Binder edits against an outer membrane beta-barrel domain-containing protein from Cytophagales

Target sequence: MKKITLLLLFLCAGFTSMAQVEIGLQLSPTVSGNRFIAEDRYNFNKENNNLRLGVGVIADYFFAQNYAFSTGLMYRSKGAEISYTETDDSGVARSSKDDIAVQYIELPLTLKLFTNEVAPGTILYFQVGGSLNTKVAAQVNDKKVINGEKVIKRFNIFEADAKLGGGAEFQLGQSTKVFAGLTYHRGLTDIDDFYEKKFGDKNISVKNNGVSLDFGLKF

Starting minibinder: DHPKLIMEYKIRIAFSSIGIAIIEKYDERQGGEAPLLQFGIRILKTMREIFIRMLEEEIRRYRIDKANN

Here is the predicted structure of the unmutated complex.
């Protein structure tokens, strides 16, 4: 039996004896985008949202009957395709596109509020909070290296976001809950300073946002 | 009761299988160079193995209880 198997079995056994902690697996397909704070003359536009993925483990600690602190360890990909106007060396304005993707390890930190049963075995939940994220990989226009430089160096090491969401949990027999929900993710910090430097304008700001469908199991 | 618990374990296996497939497809699009996705896939595969063993044990217990009635 693998070492990870023994560790997971031991942790599950310990958590069942405490009864205040629920551990879960989460998959979160995410419609991901970016936000821009910039003057209109740059003509920053969102071209396409991209379908990204979040996956990981969550832990809900119930500190009261209907209230839990939720944390975990998630892998999340973020970013979308953007366009902007730039002037070339000949003085001619033209449109350029960047498809931005950054992959993060996420530490979610949310408060979950649960209803009493709204139907047999069914409860609703709401969550509010944020996450702390650190980059682990990045691509721009599907390239990890552009002009001899690794793309990941362009992005900030850390990113923080706010989370607001909700969904339902469905009790399946004695030991398993299924959950499904929606979460809005709003980046609170810039992903990089690339466009500040490119246009010489410190007021340009680029942040992540997205909406995830959250599916999972809790034990 | 055995049939409900068997159904629970089947659902856990199905979720894990779907999750592995989605993550593997996403990892292929990233060029297979995401070590943390590979680690996550390994964890999910290990948990799926645990769930399969739990299912097999519960089916065995059900057959024994049914044979004793």
């Amino acid at each position: 039996m693998k070492k990870i198997t023994l560790l997971l079995l031991f942790l599950c056994a310990g958590f069942t004896s405490m009864a205040q902690v629920e551990i879960g697996l989460q998959l979160s397909p995410t419609v991901s985008g970016n936000r821009f704070i910039a003057e209109d003359r740059y003509n920053f536009n969102k071209e396409n949202n991209n379908l990204r993925l979040g996956v990981g483990v969550i832990a809900d600690y119930f500190f009261a009957q209907n209230y839990a602190f939720s944390t975990g360890l998630m892998y999340r990909s973020k970013g979308a395709e953007i366009s902007y106007t730039e002037t070339d060396d000949s003085g001619v304005a033209r449109s350029s596109k960047d498809d931005i993707a950054v992959q993060y390890i996420e530490l979610p930190l949310t408060l979950k509020l649960f209803t009493n049963e709204v139907a047999p075995g069914t409860i609703l939940y709401f969550q509010v909070g944020g996450s702390l994220n650190t980059k682990v990989a990045a691509q721009v226009n599907d390239k990890k290296v552009i002009n001899g430089e690794k793309v990941i160096k362009r992005f900030n090491i850390f990113e923080a976001d706010a989370k607001l969401g909700g969904g339902a949990e469905f009790q399946l027999g004695q030991s398993t809950k299924v959950f499904a929900g929606l979460t809005y993710h709003r980046g609170l910090t810039d992903i990089d300073d690339f466009y500040e430097k490119k246009f010489g304008d410190k007021n340009i700001s680029v942040k992540n946002n997205g909406v995830s469908l959250d599916f999972g199991l809790k034990f | 009761d055995h049939p409900k618990l068997i159904m629970e374990y089947k659902i856990r296996i199905a979720f894990s299988s779907i999750g592995i497939a989605i993550i593997e497809k996403y990892d292929e699009r990233q060029g297979g160079e995401a070590p943390l996705l590979q680690f996550g896939i390994r964890i999910l595969k290990t948990m799926r193995e645990i769930f399969i063993r739990m299912l097999e044990e519960e089916i065995r217990r059900y057959r024994i209880d049914k044979a004793n009635n």

All structures and effects on binding here came from computation, not experiment.

Round 1 tried R12L+Q30N in the binder's first helix. Arg12 hydrogen-bonded to target Ser175 and Thr176 and lay against Leu217 and Phe219, while binder Gln30 only grazed the target. The pair was predicted to be strongly deleterious, with no reliable binding pose. Leucine cannot make arginine's side-chain hydrogen bonds, a plausible cause, although the edits were not separated.

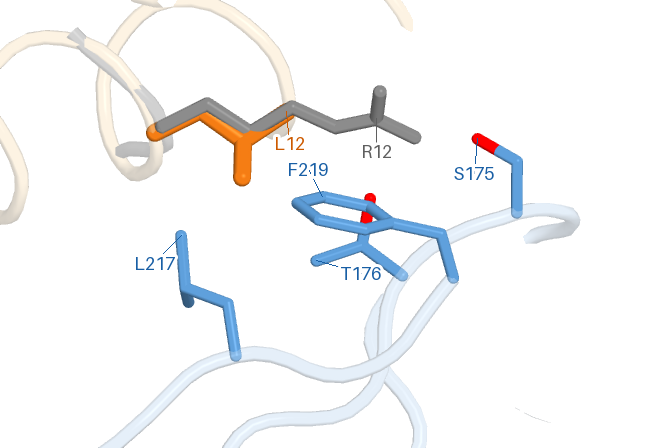
R12L overlaid on the template pose near target Ser175, Thr176, Leu217 and Phe219, with the old side chain gray, the new one orange and target residues blue. These views use one predicted model apiece and draw its polar contacts as dashes; the text goes by what most predictions agree on, which may be fewer bonds.

Round 2 made F15R, with the starting design still the template. Phe15, on the first helix, rested on target strand residues Leu25, Leu27, Phe215, Gly216 and Leu217. The variant came out far behind in the prediction and could not be placed with confidence, probably because this greasy patch cannot accommodate a charge.

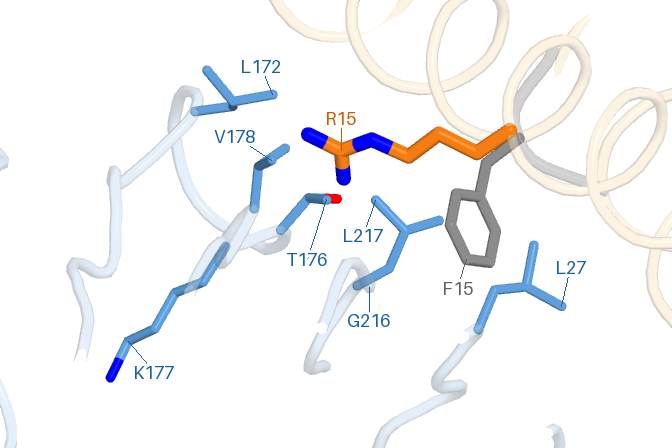
F15R overlaid on the template pose near target Leu27, Leu172, Gly216 and Leu217.

Round 3 tested E8W. The first helix's Glu8 hydrogen-bonded to the backbone of target loop residues Gln174, Ser175 and Thr176, and to the serine and threonine side chains. The edit was predicted to be very harmful. No dependable pose emerged, likely because a bulky indole cannot replace a carboxylate as a hydrogen-bond acceptor.

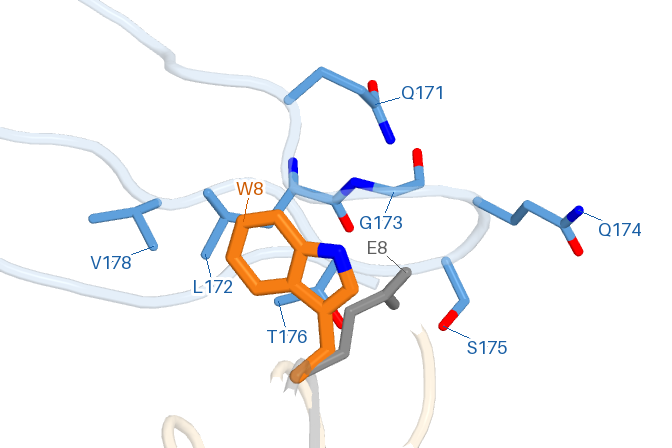
E8W overlaid on the template pose beside target Gln171 through Thr176.

Round 4 combined I23F+L36F, one edit in each helix. Ile23 touched target Leu27 and Val55, and Leu36 touched target Ile105 and Val136. The predicted effect was neutral, so the template stayed. In a shifted pose, Phe23 met target Val55 and Tyr75 and Phe36 kept the leucine's partners, but binder Tyr26 lost its hydrogen bond to target Ser77. Gains and losses may have cancelled.

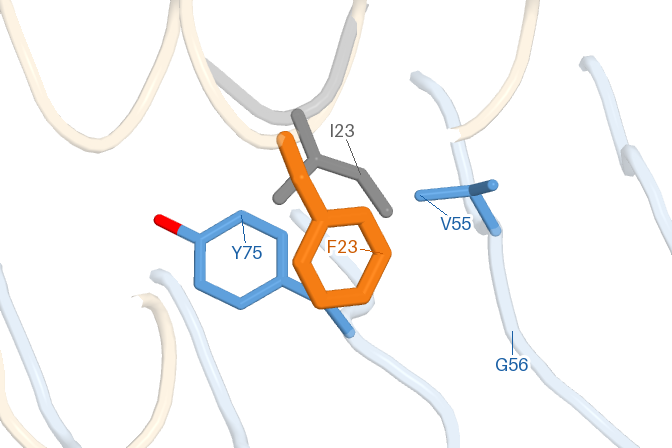
I23F near target Val55, Gly56 and Tyr75, with the old binder overlaid on the new pose.

Round 5 made Q30L at the far end of the first helix, where Gln30 brushed target Gln103, Gln139 and Lys144. This was predicted to boost binding and became the template. Leu30 settled against target Ala137, a nonpolar partner that probably suits leucine better than an amide. The pose also shifted, bringing binder Ile11 onto target Leu217 and binder Tyr26 onto target Tyr75 while some other contacts lapsed.

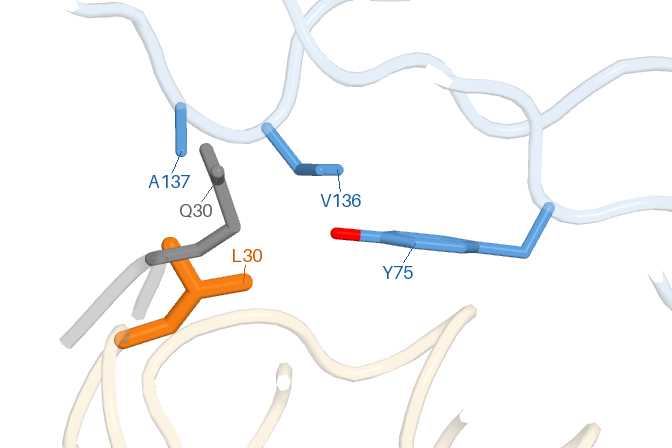
Q30L near target Tyr75, Val136 and Ala137, with the old binder overlaid on the new pose.

Round 6 tried Y26M+F51Y. Tyr26 leaned on target Tyr75, and the second helix's Phe51 on target Phe219. The pair was predicted to diminish binding sharply and gave no trustworthy pose. Losing an aromatic ring, adding a hydroxyl to a nonpolar contact, or both could have been responsible.

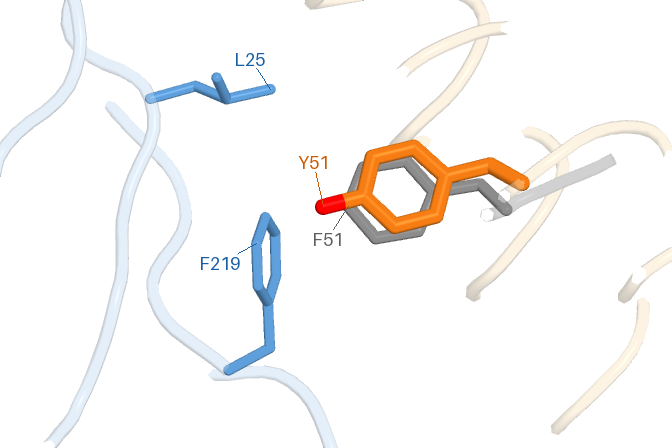
F51Y beside target Leu25 and Phe219.

Round 7 made D1E at the binder's N-terminus, where Asp1 skimmed target Gln174. The edit was predicted to be neutral and was not kept. Glu1 made the same marginal contact, so its extra length apparently added little.

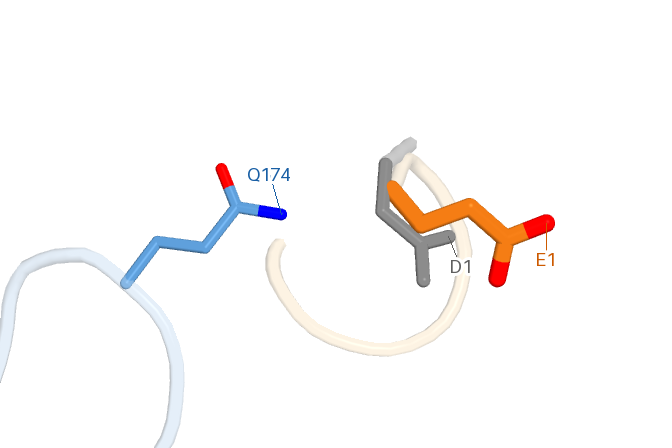
D1E beside target Gln174.

Round 8 tested E8H, replacing the glutamate bonded to target Gln174, Ser175 and Thr176. It was predicted to be strongly deleterious, leaving the binder without a reliable placement. Histidine can hydrogen-bond, but presumably lacked the charge and geometry this loop needs.

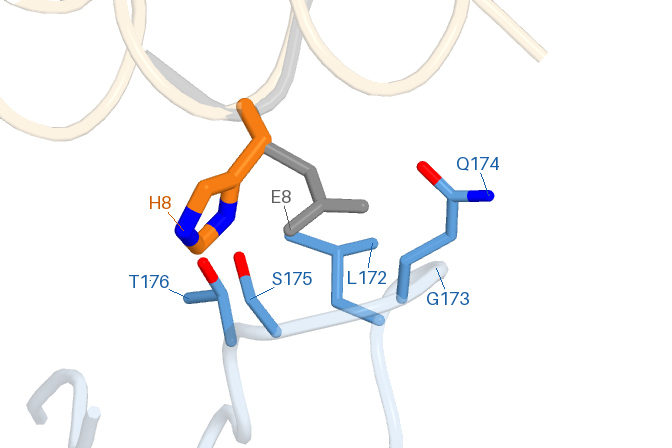
E8H overlaid on the template pose beside target Leu172 through Thr176.

Round 9 made I11F in the first helix, where Ile11 contacted target Leu172 and Leu217. It came out behind in the prediction. Phe11 kept both partners and added target Val178, but binder Phe15 lost target Leu25 and Gln26 while gaining Phe215. The larger ring may have unseated its neighbor one helical turn away.

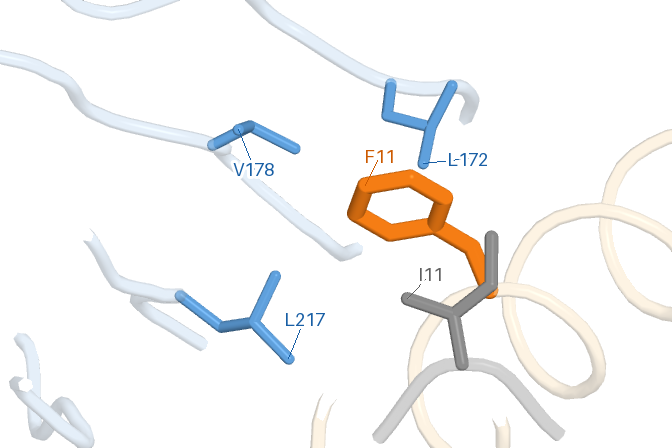
I11F among target Leu172, Val178 and Leu217.

Round 10 tried G19Q in the middle of the first helix, where Gly19 scarcely reached target Val55. The edit was predicted to be highly beneficial and joined the template. Gln19 lay against target Leu25, Leu27 and Val55 and hydrogen-bonded to the backbone of Gln26 and Gly56. It probably filled a gap while giving its amide polar partners, and replacing glycine may also have steadied the helix.

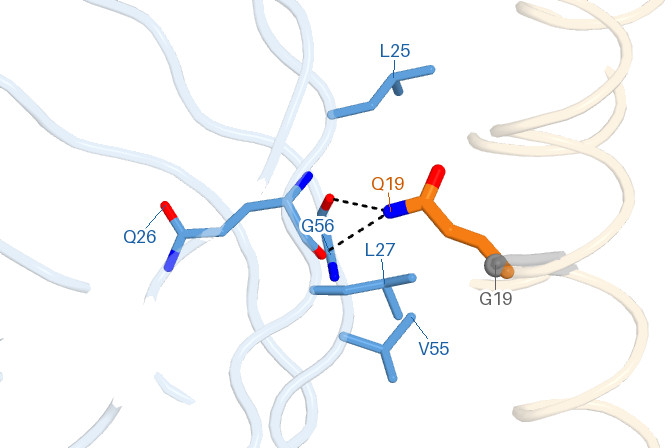
G19Q among target Leu25, Gln26, Leu27, Val55 and Gly56.

Round 11 made Q19V, exchanging the glutamine that bridged those target strands. This was predicted to be harmful, so glutamine stayed. Val19 touched only target Val55, and binder Phe15 lost target Gln26 and Leu27. Valine is shorter and has no amide, suggesting that reach and hydrogen bonding mattered more here than hydrophobicity.

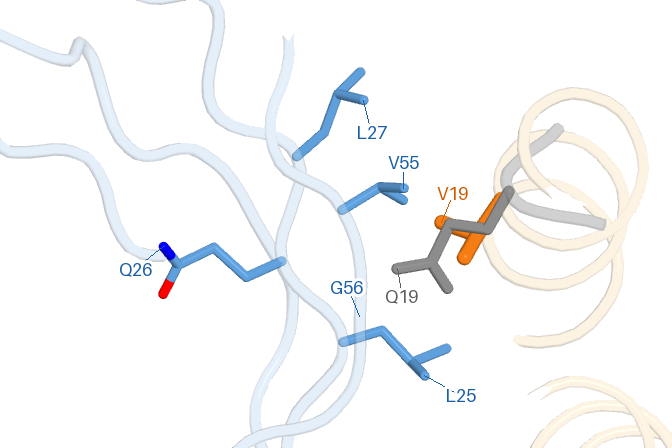
Q19V among target Leu25, Gln26, Leu27, Val55 and Gly56.

Round 12 paired L5Q+A34I. Leu5, in the first helix, rested on target Gln174, and Ala34, in the connecting loop, grazed target Val136. The prediction was neutral and neither edit was retained. Gln5 hydrogen-bonded to target Ser175 and Ile34 pressed against target Val136, but these contacts brought no evident net gain.

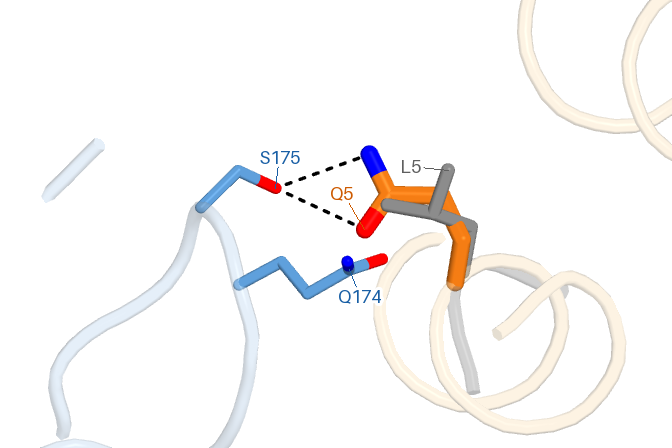
L5Q beside target Gln174 and Ser175.

Round 13 tested S16M+I23F in the first helix. Ser16 lightly touched target Leu25, and Ile23 sat on target Val55. The pair fell far behind in the prediction. Met16 engaged target Leu25 and Phe23 met target Val55 and Gly56, but binder Phe15, Gln19 and Phe39 lost contact with target Gln26, Leu27 and Leu73, respectively. Added bulk on both sides of binder Gln19 may have crowded the interface, though neither edit could be blamed alone.

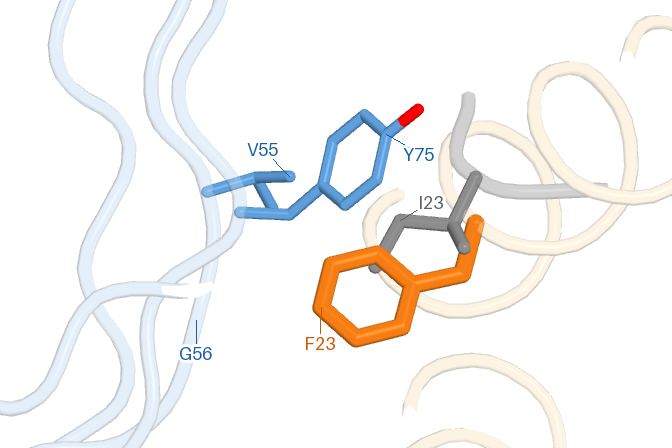
I23F beside target Val55, Gly56 and Tyr75.

Round 14 made R42I in the second helix, where Arg42 had no consistent target partner. It was predicted to be harmless but no improvement, and was left out. Ile42 only brushed target Leu8, probably too lightly to matter.

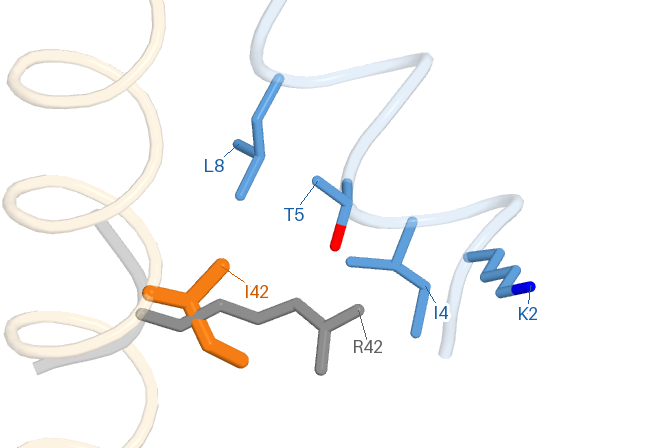
R42I near target Lys2, Ile4, Thr5 and Leu8.

Round 15 tried R53L, at another second-helix arginine without a lasting target contact. The predicted effect was neutral and the template stood. The leucine found no partner either, consistent with a position outside the interface.

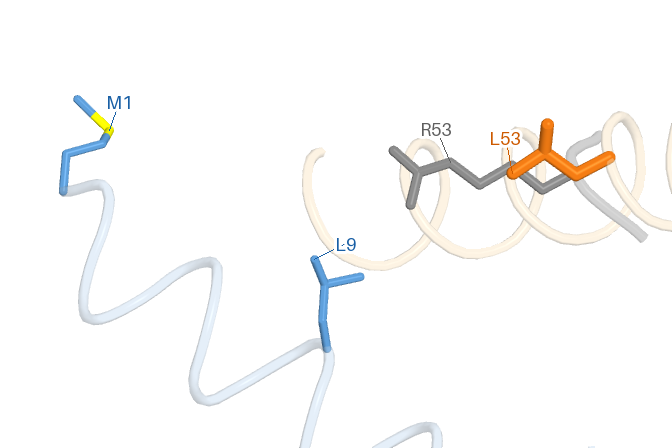
R53L with target Met1 and Leu9.

Round 16 made E8I at the glutamate that gripped target Gln174, Ser175 and Thr176. It was predicted to diminish binding greatly, and no credible pose formed. Isoleucine's side chain cannot hydrogen-bond, so, as with tryptophan and histidine, the missing carboxylate was the likely cause.

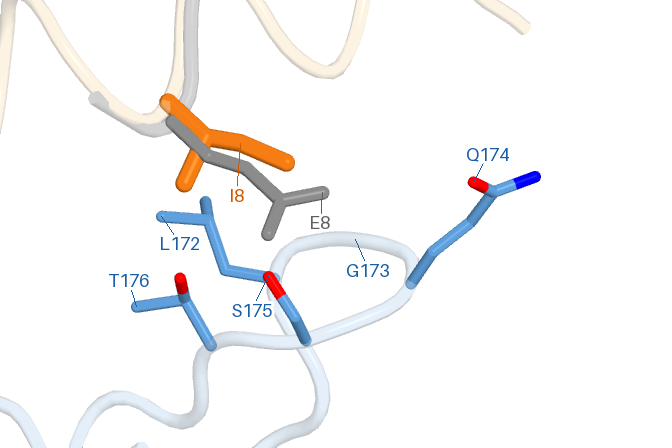
E8I overlaid on the template pose beside target Leu172 through Thr176.

Round 17 combined K4E+I23L in the first helix. Lys4 had no stable target contact, and Ile23 touched target Val55. The pair came out ahead in the prediction and was kept. Glu4 lay against target Gly173 and hydrogen-bonded to Gln174, while Leu23 reached target Tyr75 as well as Val55, although binder Gln19 lost target Leu25. The added hold on the loop, leucine's different branching, or both may have helped.

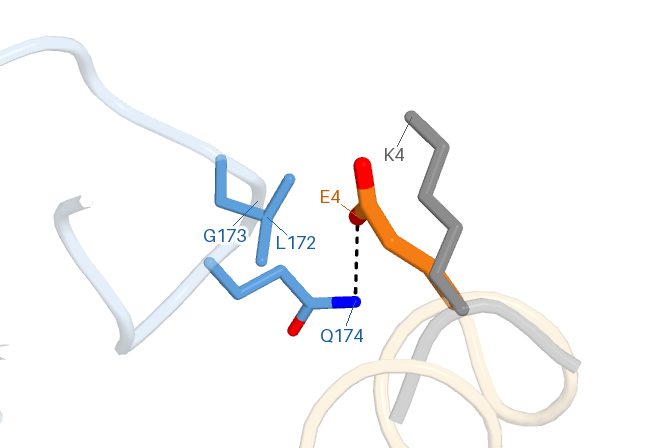
K4E beside target Leu172, Gly173 and Gln174.

The best design of the series carried K4E+G19Q+I23L+Q30L and came out far ahead of the start in the prediction, with a confidently modelled interface.

Its sequence: DHPELIMEYKIRIAFSSIQIAILEKYDERLGGEAPLLQFGIRILKTMREIFIRMLEEEIRRYRIDKANN

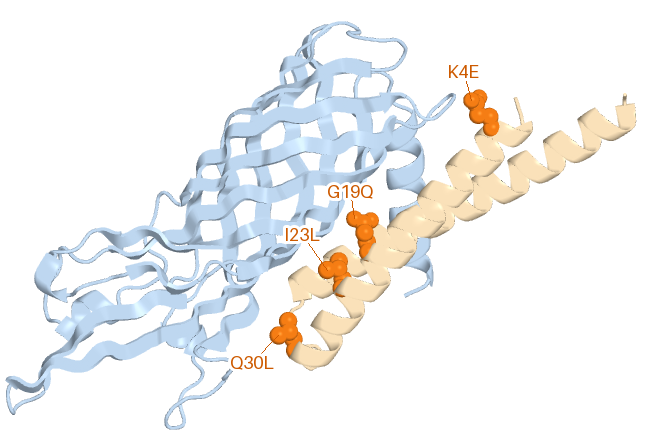
The whole final complex, with the target pale blue, the binder pale orange and side chains that differ from the start as orange spheres.

Overall, the predictions favored a binder with a polar grip on target Gln174 through Thr176 and a nonpolar face along the strands. Binder Glu8 supplied that grip and tolerated none of the replacements tried, with Arg12 and Glu4 as likely supporters, although both were tested only in paired edits. Along the strands, the favored binder residues were an aromatic Phe15, a modestly sized Ile11, a Gln19 long enough to hydrogen-bond to the target backbone, and a nonpolar Leu30. Binder Leu23, Tyr26 and Phe51 also contacted this surface, but their individual value was not isolated.

The predictions argued against removing the carboxylate at binder position 8, placing a charge at 15, shortening 19, or adding bulk at 11 or at 16 and 23 together. The edits tried at peripheral positions 1, 42 and 53 made little predicted difference.